# A nanobody against a Bifidobacterium XRE family regulator

The target was an XRE family transcriptional regulator from Bifidobacterium, possibly a single domain of the full protein.

Target sequence: MTYENPVKDITTERIAELLKQRSITQMQYAEVLNVSQPVVSDKLAGKIVFTSKDIKKTAISLGVTTDYLFGLTDDANVIGKESYL

Starting nanobody, numbered sequentially rather than by an antibody scheme: QVQLQESGGGLVQPGGSLRLSCAASGSGFKILNRGWYRQAPGKQREQVATITNVDYPQYADSVKGRFTISRDNAKNTVYLQMNSLKPEDTAVYYCNAIYLDASDEIEESWGQGTQVTVSS

Structure prediction before any mutation:
Amino acid sequence: MTYENPVKDITTERIAELLKQRSITQMQYAEVLNVSQPVVSDKLAGKIVFTSKDIKKTAISLGVTTDYLFGLTDDANVIGKESYL
Amino acid sequence: QVQLQESGGGLVQPGGSLRLSCAASGSGFKILNRGWYRQAPGKQREQVATITNVDYPQYADSVKGRFTISRDNAKNTVYLQMNSLKPEDTAVYYCNAIYLDASDEIEESWGQGTQVTVSS
């Protein structure tokens, strides 16, 4: 076990990376989640959790699978995606 | 509820082009994702292209480099520009939208479909 800064969970890391890679601001992402920008900042800092609805909104709006966000695959492709309903 | 209307399908020769349009109407919604899907006779419906509300497009491998999805936010419309059409592209094309309704619940709507036929 390392002494260093805690590693954020894989979901937070992948969301932050996607926002950076696609040049999505925290304000734009706040619109995706329907929350304020300070709430997004707190979620990305690990101060509050991403809810399951946040994860669904993120997957849909950023065009990735929920399995990718949960770290269950390295494949972000949305191939054959079924309805979320 | 979001209502979707496709247009632009038709008969075209191989190598030709078509542009599909899908207009969304309704109120009290926030669209997160728009897409085009297709279903050929005897086959399962397949994803062709999607575009997110942050303008991130994705394509099936079979259409990459030939098809382009885009949207016009002012008209609440998404387009599929289909170039270099092949007989294998023959299908009914459906647009879809995944959106947040007024209660912040995720919903999905589909259009009725438009026929695209690529034939000599």

The site combined helices and loops. One helical stretch of the target presented positively charged K53, K56 and K57, followed by hydrophobic I60 and polar S61, while a loop supplied Y84 and L85. At the start, the binder's CDR1 and CDR3 met at target I60, and CDR2 lay against target R22, I24, S61 and G63. All structures and binding outcomes here were computed, not measured.

## T52R/N53H

When T52R/N53H was put into the binder, predicted affinity rose. Both original CDR2 residues had hydrogen-bonded to target S61. The longer R52 lay along target S61, L62 and G63, bonded to the I60 backbone and formed a salt bridge with E82. H53 rested against target V32 and S61, making a backbone hydrogen bond with the latter. Neither edit could be credited alone, and the variant became the incumbent, the design on which further edits were made.

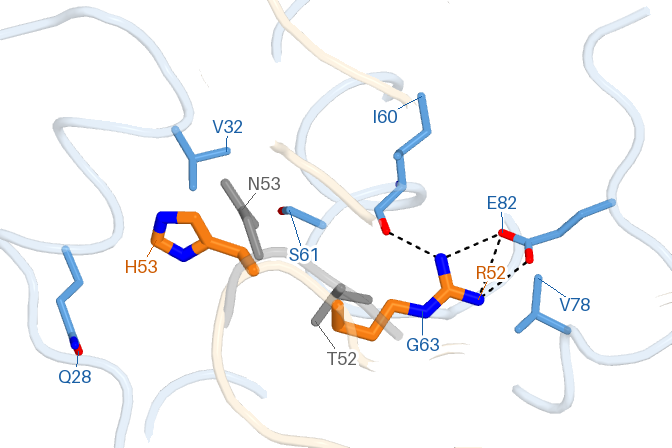
T52R/N53H near target V32, S61 and E82, with old side chains gray, new ones orange and target residues blue. The close-ups each come from a single predicted structure, whose polar contacts are dashed; the text goes by what most predictions agree on, which may be fewer bonds.

## L32H/Y56E

The binder was altered by L32H/Y56E. Its modelled grip loosened greatly, and the incumbent stayed. L32 in CDR1 had contacted target I60 and S61, and Y56 in CDR2 had leaned on target R22. The variant could not be placed reliably, so the cost of making both positions more polar could only be inferred.

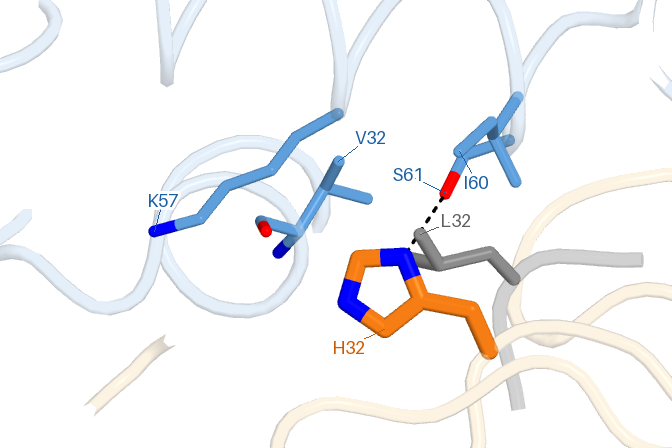
L32H beside target V32, K57, I60 and S61.

## N33L/Q58N

Applied to the incumbent, N33L/Q58N was predicted to be detrimental to binding and was dropped. L33 in CDR1 made fuller contact with target I60. In CDR2, however, N58 kept target I79 but lost glutamine's packing and hydrogen bond at target G63. The shorter amide may have lacked the necessary reach.

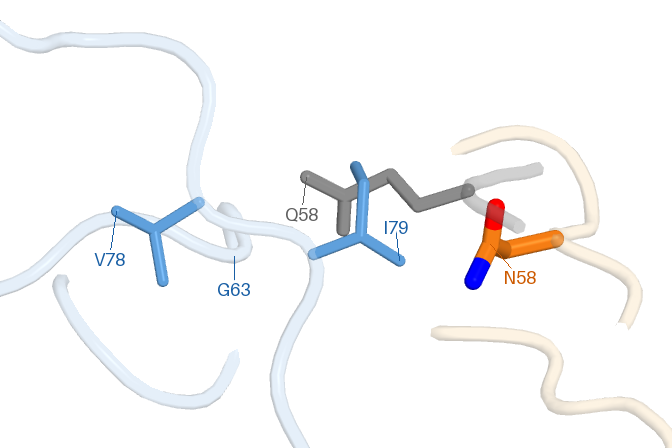
Q58N beside target G63, V78 and I79.

## L32F/L100F

With L32F/L100F in the binder, predicted affinity fell steeply, and both leucines were retained. L32 had met target I60 and S61, and L100 in CDR3 had met target K57. No dependable pose emerged. Phenylalanine preserved hydrophobicity, so the bulk or shape of one or both rings was a plausible obstacle.

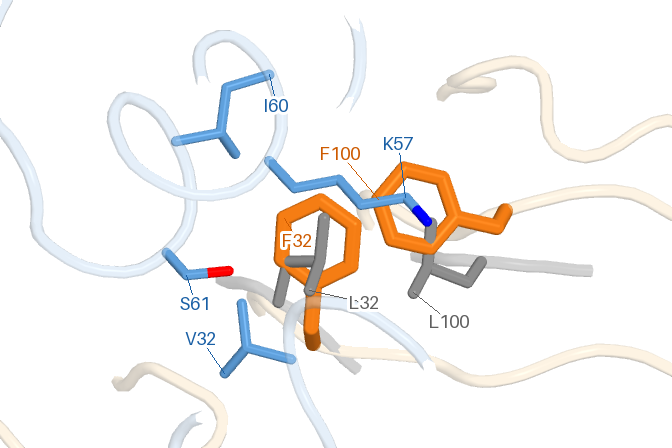
L32F/L100F near target K57, I60 and S61.

## L32M/I106L

The incumbent was altered by L32M/I106L. Its computed hold weakened sharply, and the pair was discarded. M32 touched target V32 instead of I60 and S61, while L106 in CDR3 kept target K56 and I60 but lost K57. Binder R52 also lost its salt bridge to target E82, suggesting that even conservative edits could disturb another loop.

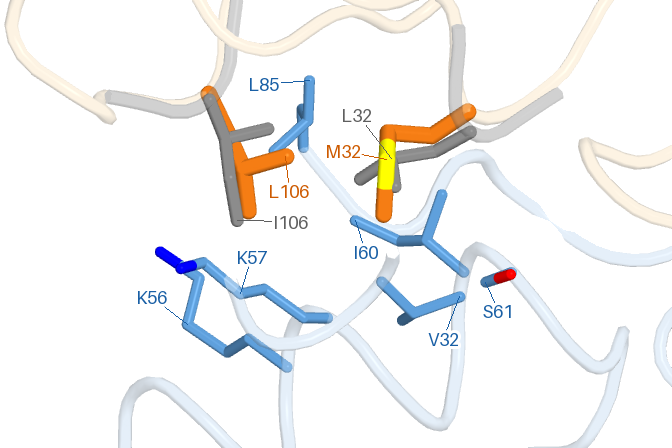
L32M/I106L among target V32, K56, K57 and I60.

## I98L/L100V

In CDR3, I98L/L100V was predicted to be strongly detrimental and was not kept. L98 added target L85 to its existing partners I60 and Y84, and V100 still met target K57. These local contacts did not explain the decline, although elsewhere binder Q47 and R52 both lost their bonds to target E82.

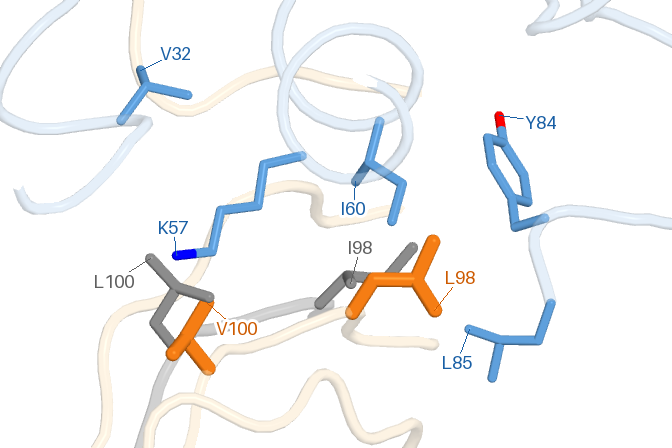
I98L/L100V near target K57, I60, Y84 and L85.

## K30A/R52D/D104S/E105T

When K30A/R52D/D104S/E105T was introduced, expected affinity dropped far below the incumbent's. K30 had only grazed the target, but R52 had paired with target E82, D104 with target K53 and K57, and E105 with K53. The rejected variant had no trustworthy pose. Reversing one charge and removing two acids probably spoiled this electrostatic match.

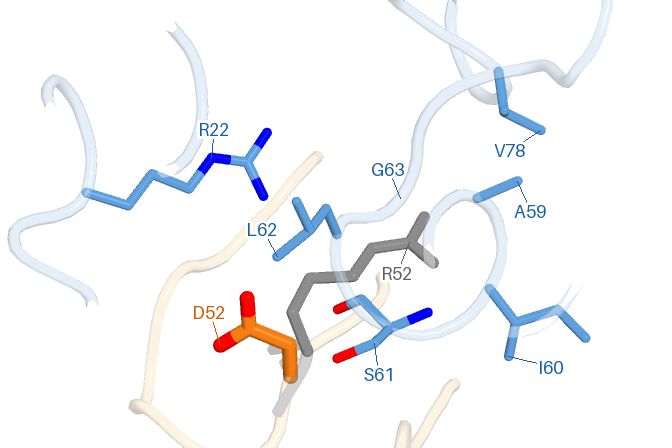
R52D beside target I60, S61, L62 and G63.

## E105W/I106W

The binder's CDR3 was altered by E105W/I106W. Its predicted grip slackened greatly, leaving the incumbent in place. The edits removed an acid paired with target K53 and put a large indole where isoleucine had fitted against target K56, K57 and I60. Crowding was plausible, but there was no reliable structure to confirm it.

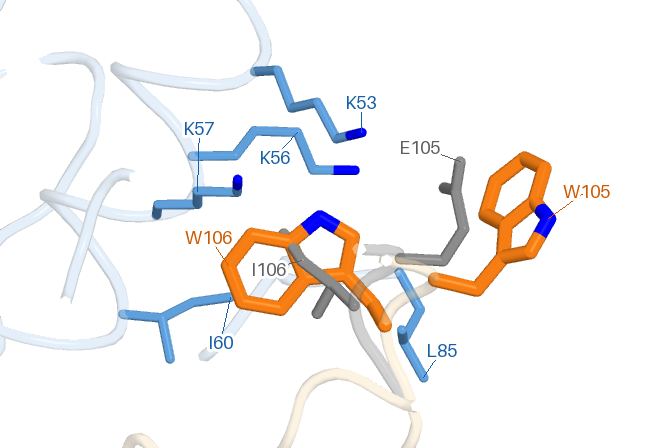
E105W/I106W near target K53, K56, K57 and I60.

## K30R/N33D/R52E/Y59G

Applied together, K30R/N33D/R52E/Y59G was predicted to harm binding severely and was set aside. R30 gained a hydrogen bond to the target E31 backbone, and D33 a salt bridge with target K81. However, E52 lost arginine's bonds to target I60 and E82, G59 gave up a faint contact with target I79, and the binder shifted. Repulsion from E82 or extra flexibility from glycine may have contributed.

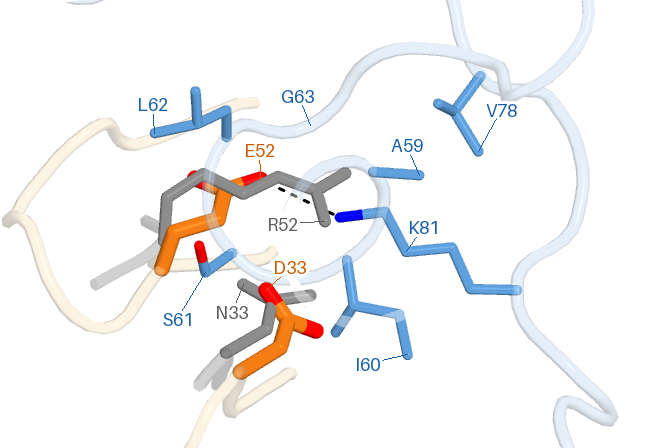
R52E and N33D near target I60, S61, G63 and K81.

## R52T/I106L

When R52T/I106L was put into the binder, predicted affinity rose, making this variant the incumbent. The restored T52 touched only target S61, giving up the E82 salt bridge, while binder N33 regained a hydrogen bond to the target I60 backbone that it had made at the start. L106 lay against target K56 and I60.

With several contacts lost, the gain was not readily explained. It did show that the salt bridge was dispensable, and it suggested that L32M, or the combination, had been the difficulty in L32M/I106L.

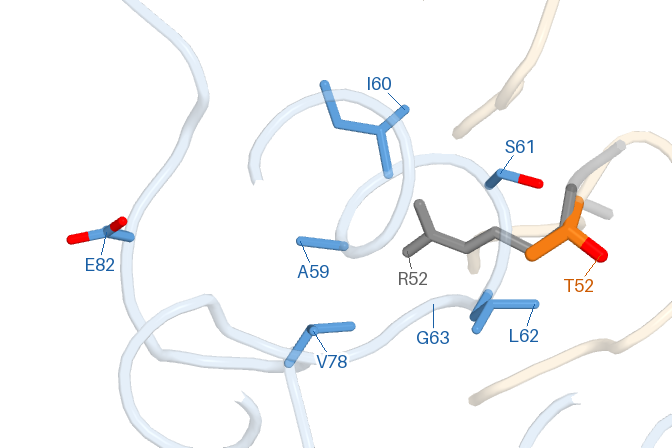
R52T beside target I60, S61 and E82.

## N33Q/I98Y/L100K/D101T

The new incumbent was altered by N33Q/I98Y/L100K/D101T. Its modelled grip tightened, and all four edits were carried forward. Q33 preserved the bond to the target I60 backbone. Where I98 had touched only target I60, the broader Y98 also reached Y84 and L85. K100 stayed against target K57, despite their like charges, and added hydrogen bonds to the backbone of target E31 and V32. Position 101 made no lasting contact before or after. Wider packing and the new bonds were likely contributors, though no edit was isolated.

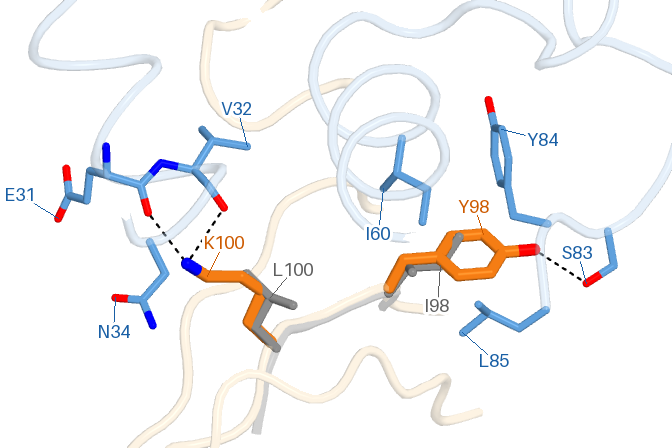
I98Y and L100K near target E31, V32, I60, Y84 and L85.

## L32W/Y98L/E105R/E108Q

Applied to this incumbent, L32W/Y98L/E105R/E108Q was predicted to be highly detrimental and was rejected. It enlarged a leucine lying against target V32 and I60, removed the ring spanning target I60, Y84 and L85, and turned a partner of target K53 positive. E108 had merely brushed target L85. Without a credible pose, these possible causes remained conjecture.

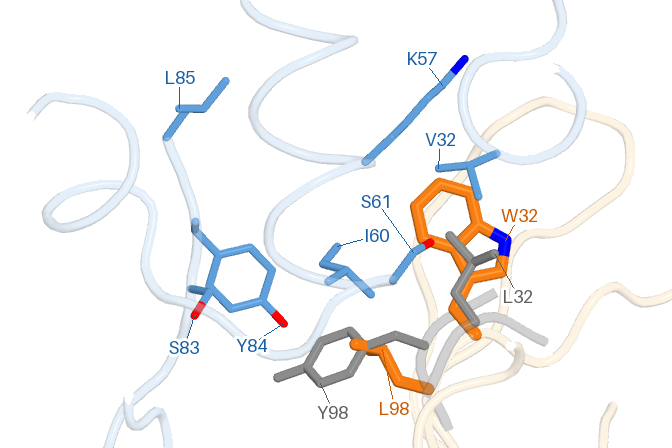
L32W and Y98L near target V32, I60, Y84 and L85.

## T52H/L106F

With T52H/L106F introduced, computed affinity fell sharply, and the incumbent stood. T52 had rested on target S61, and L106 on target K56, K57, I60 and L85. The variant's placement was uncertain. Since position 52 had earlier accommodated arginine, size alone seemed a weaker explanation there than at 106.

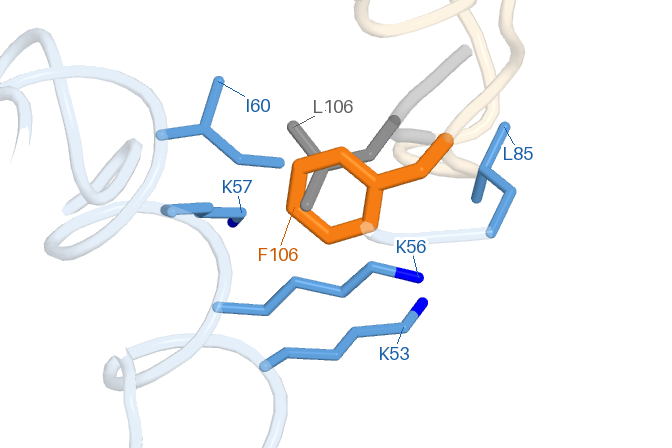
L106F among target K56, K57, I60 and L85.

## Q33F/Y98T/D104L/E107L

The binder was altered by Q33F/Y98T/D104L/E107L. Its expected hold became much looser, and the edits were abandoned. They removed the amide at target I60, the ring against target Y84 and L85, and the acid bridging target K53 and K57. E107 had scarcely met the target. Lost polar pairing and reduced packing were reasonable explanations, although no firm pose was obtained.

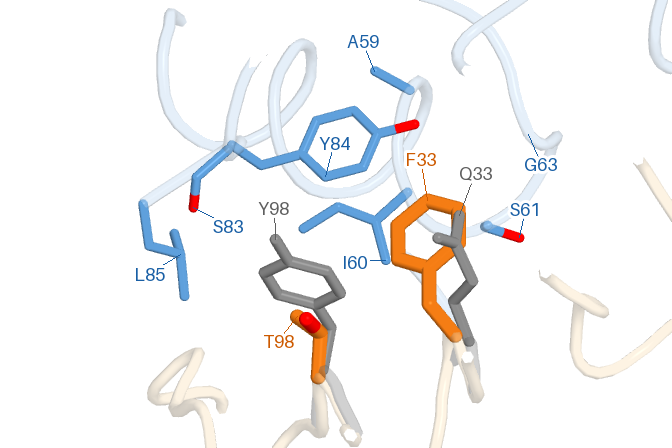
Q33F and Y98T near target I60, Y84 and L85, with the variant laid onto the incumbent's pose.

## Y98K/L106W

Applied to CDR3, Y98K/L106W was predicted to impair binding greatly and was not adopted. Both new residues still touched target I60, but K98 lost target Y84 and L85, and W106 lost target K56, K57 and L85. Binder D104 also lost its backbone hydrogen bond to target K53. Reaching I60 was apparently insufficient without the surrounding fit.

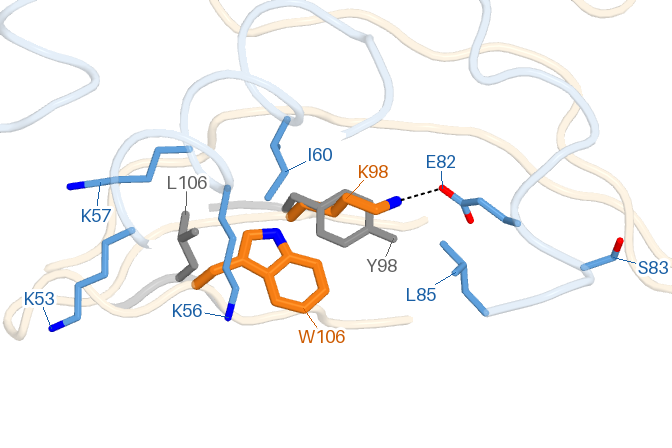
Y98K/L106W near target K56, K57, I60 and L85.

## Y56H/E105Q

When Y56H/E105Q was put into the binder, predicted affinity held about level, and the incumbent remained. H56 reproduced tyrosine's packing and hydrogen bond with target R22. Neutral Q105 lost the salt bridge to target K53, suggesting that this pairing was expendable while binder D104 remained.

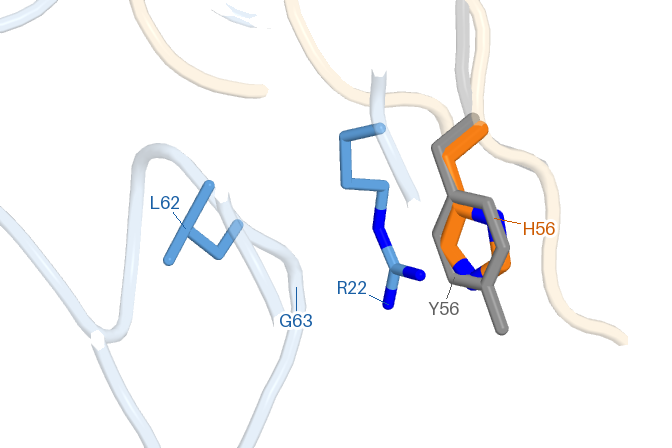
Y56H beside target R22, L62 and G63.

## The final design

The best design was the incumbent established by N33Q/I98Y/L100K/D101T. It differed from the start by N33Q/N53H/I98Y/L100K/D101T/I106L and was predicted to bind far better, with a confidently modelled interface.

Final sequence: QVQLQESGGGLVQPGGSLRLSCAASGSGFKILQRGWYRQAPGKQREQVATITHVDYPQYADSVKGRFTISRDNAKNTVYLQMNSLKPEDTAVYYCNAYYKTASDELEESWGQGTQVTVSS

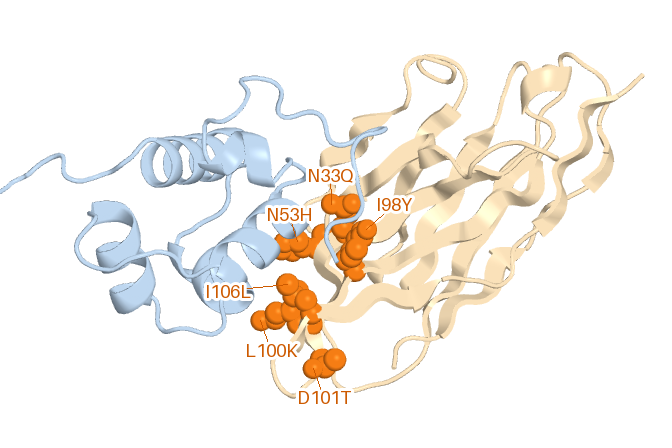
The final complex, with the target pale blue, the binder pale orange and side chains that differ from the start as orange spheres.

## What this target wants from a binder

The predictions favored close packing around target I60, supplied by leucine at binder position 32, tyrosine at 98 and leucine or isoleucine at 106. They also favored hydrogen bonds to the target backbone, from an amide at 33, glutamines at framework position 47 and CDR2 position 58, and lysine at 100. The best design paired binder D104 with target K53 and K57 and set T52 and H53 against target S61. Either tyrosine or histidine at 56 suited target R22.

The predictions disfavored variants that replaced binder L32, put an aromatic ring at 106 or an acid at 52, shortened Q58, or removed Y98 or D104. Because edits always came in groups, these preferences applied most securely to the combinations tried.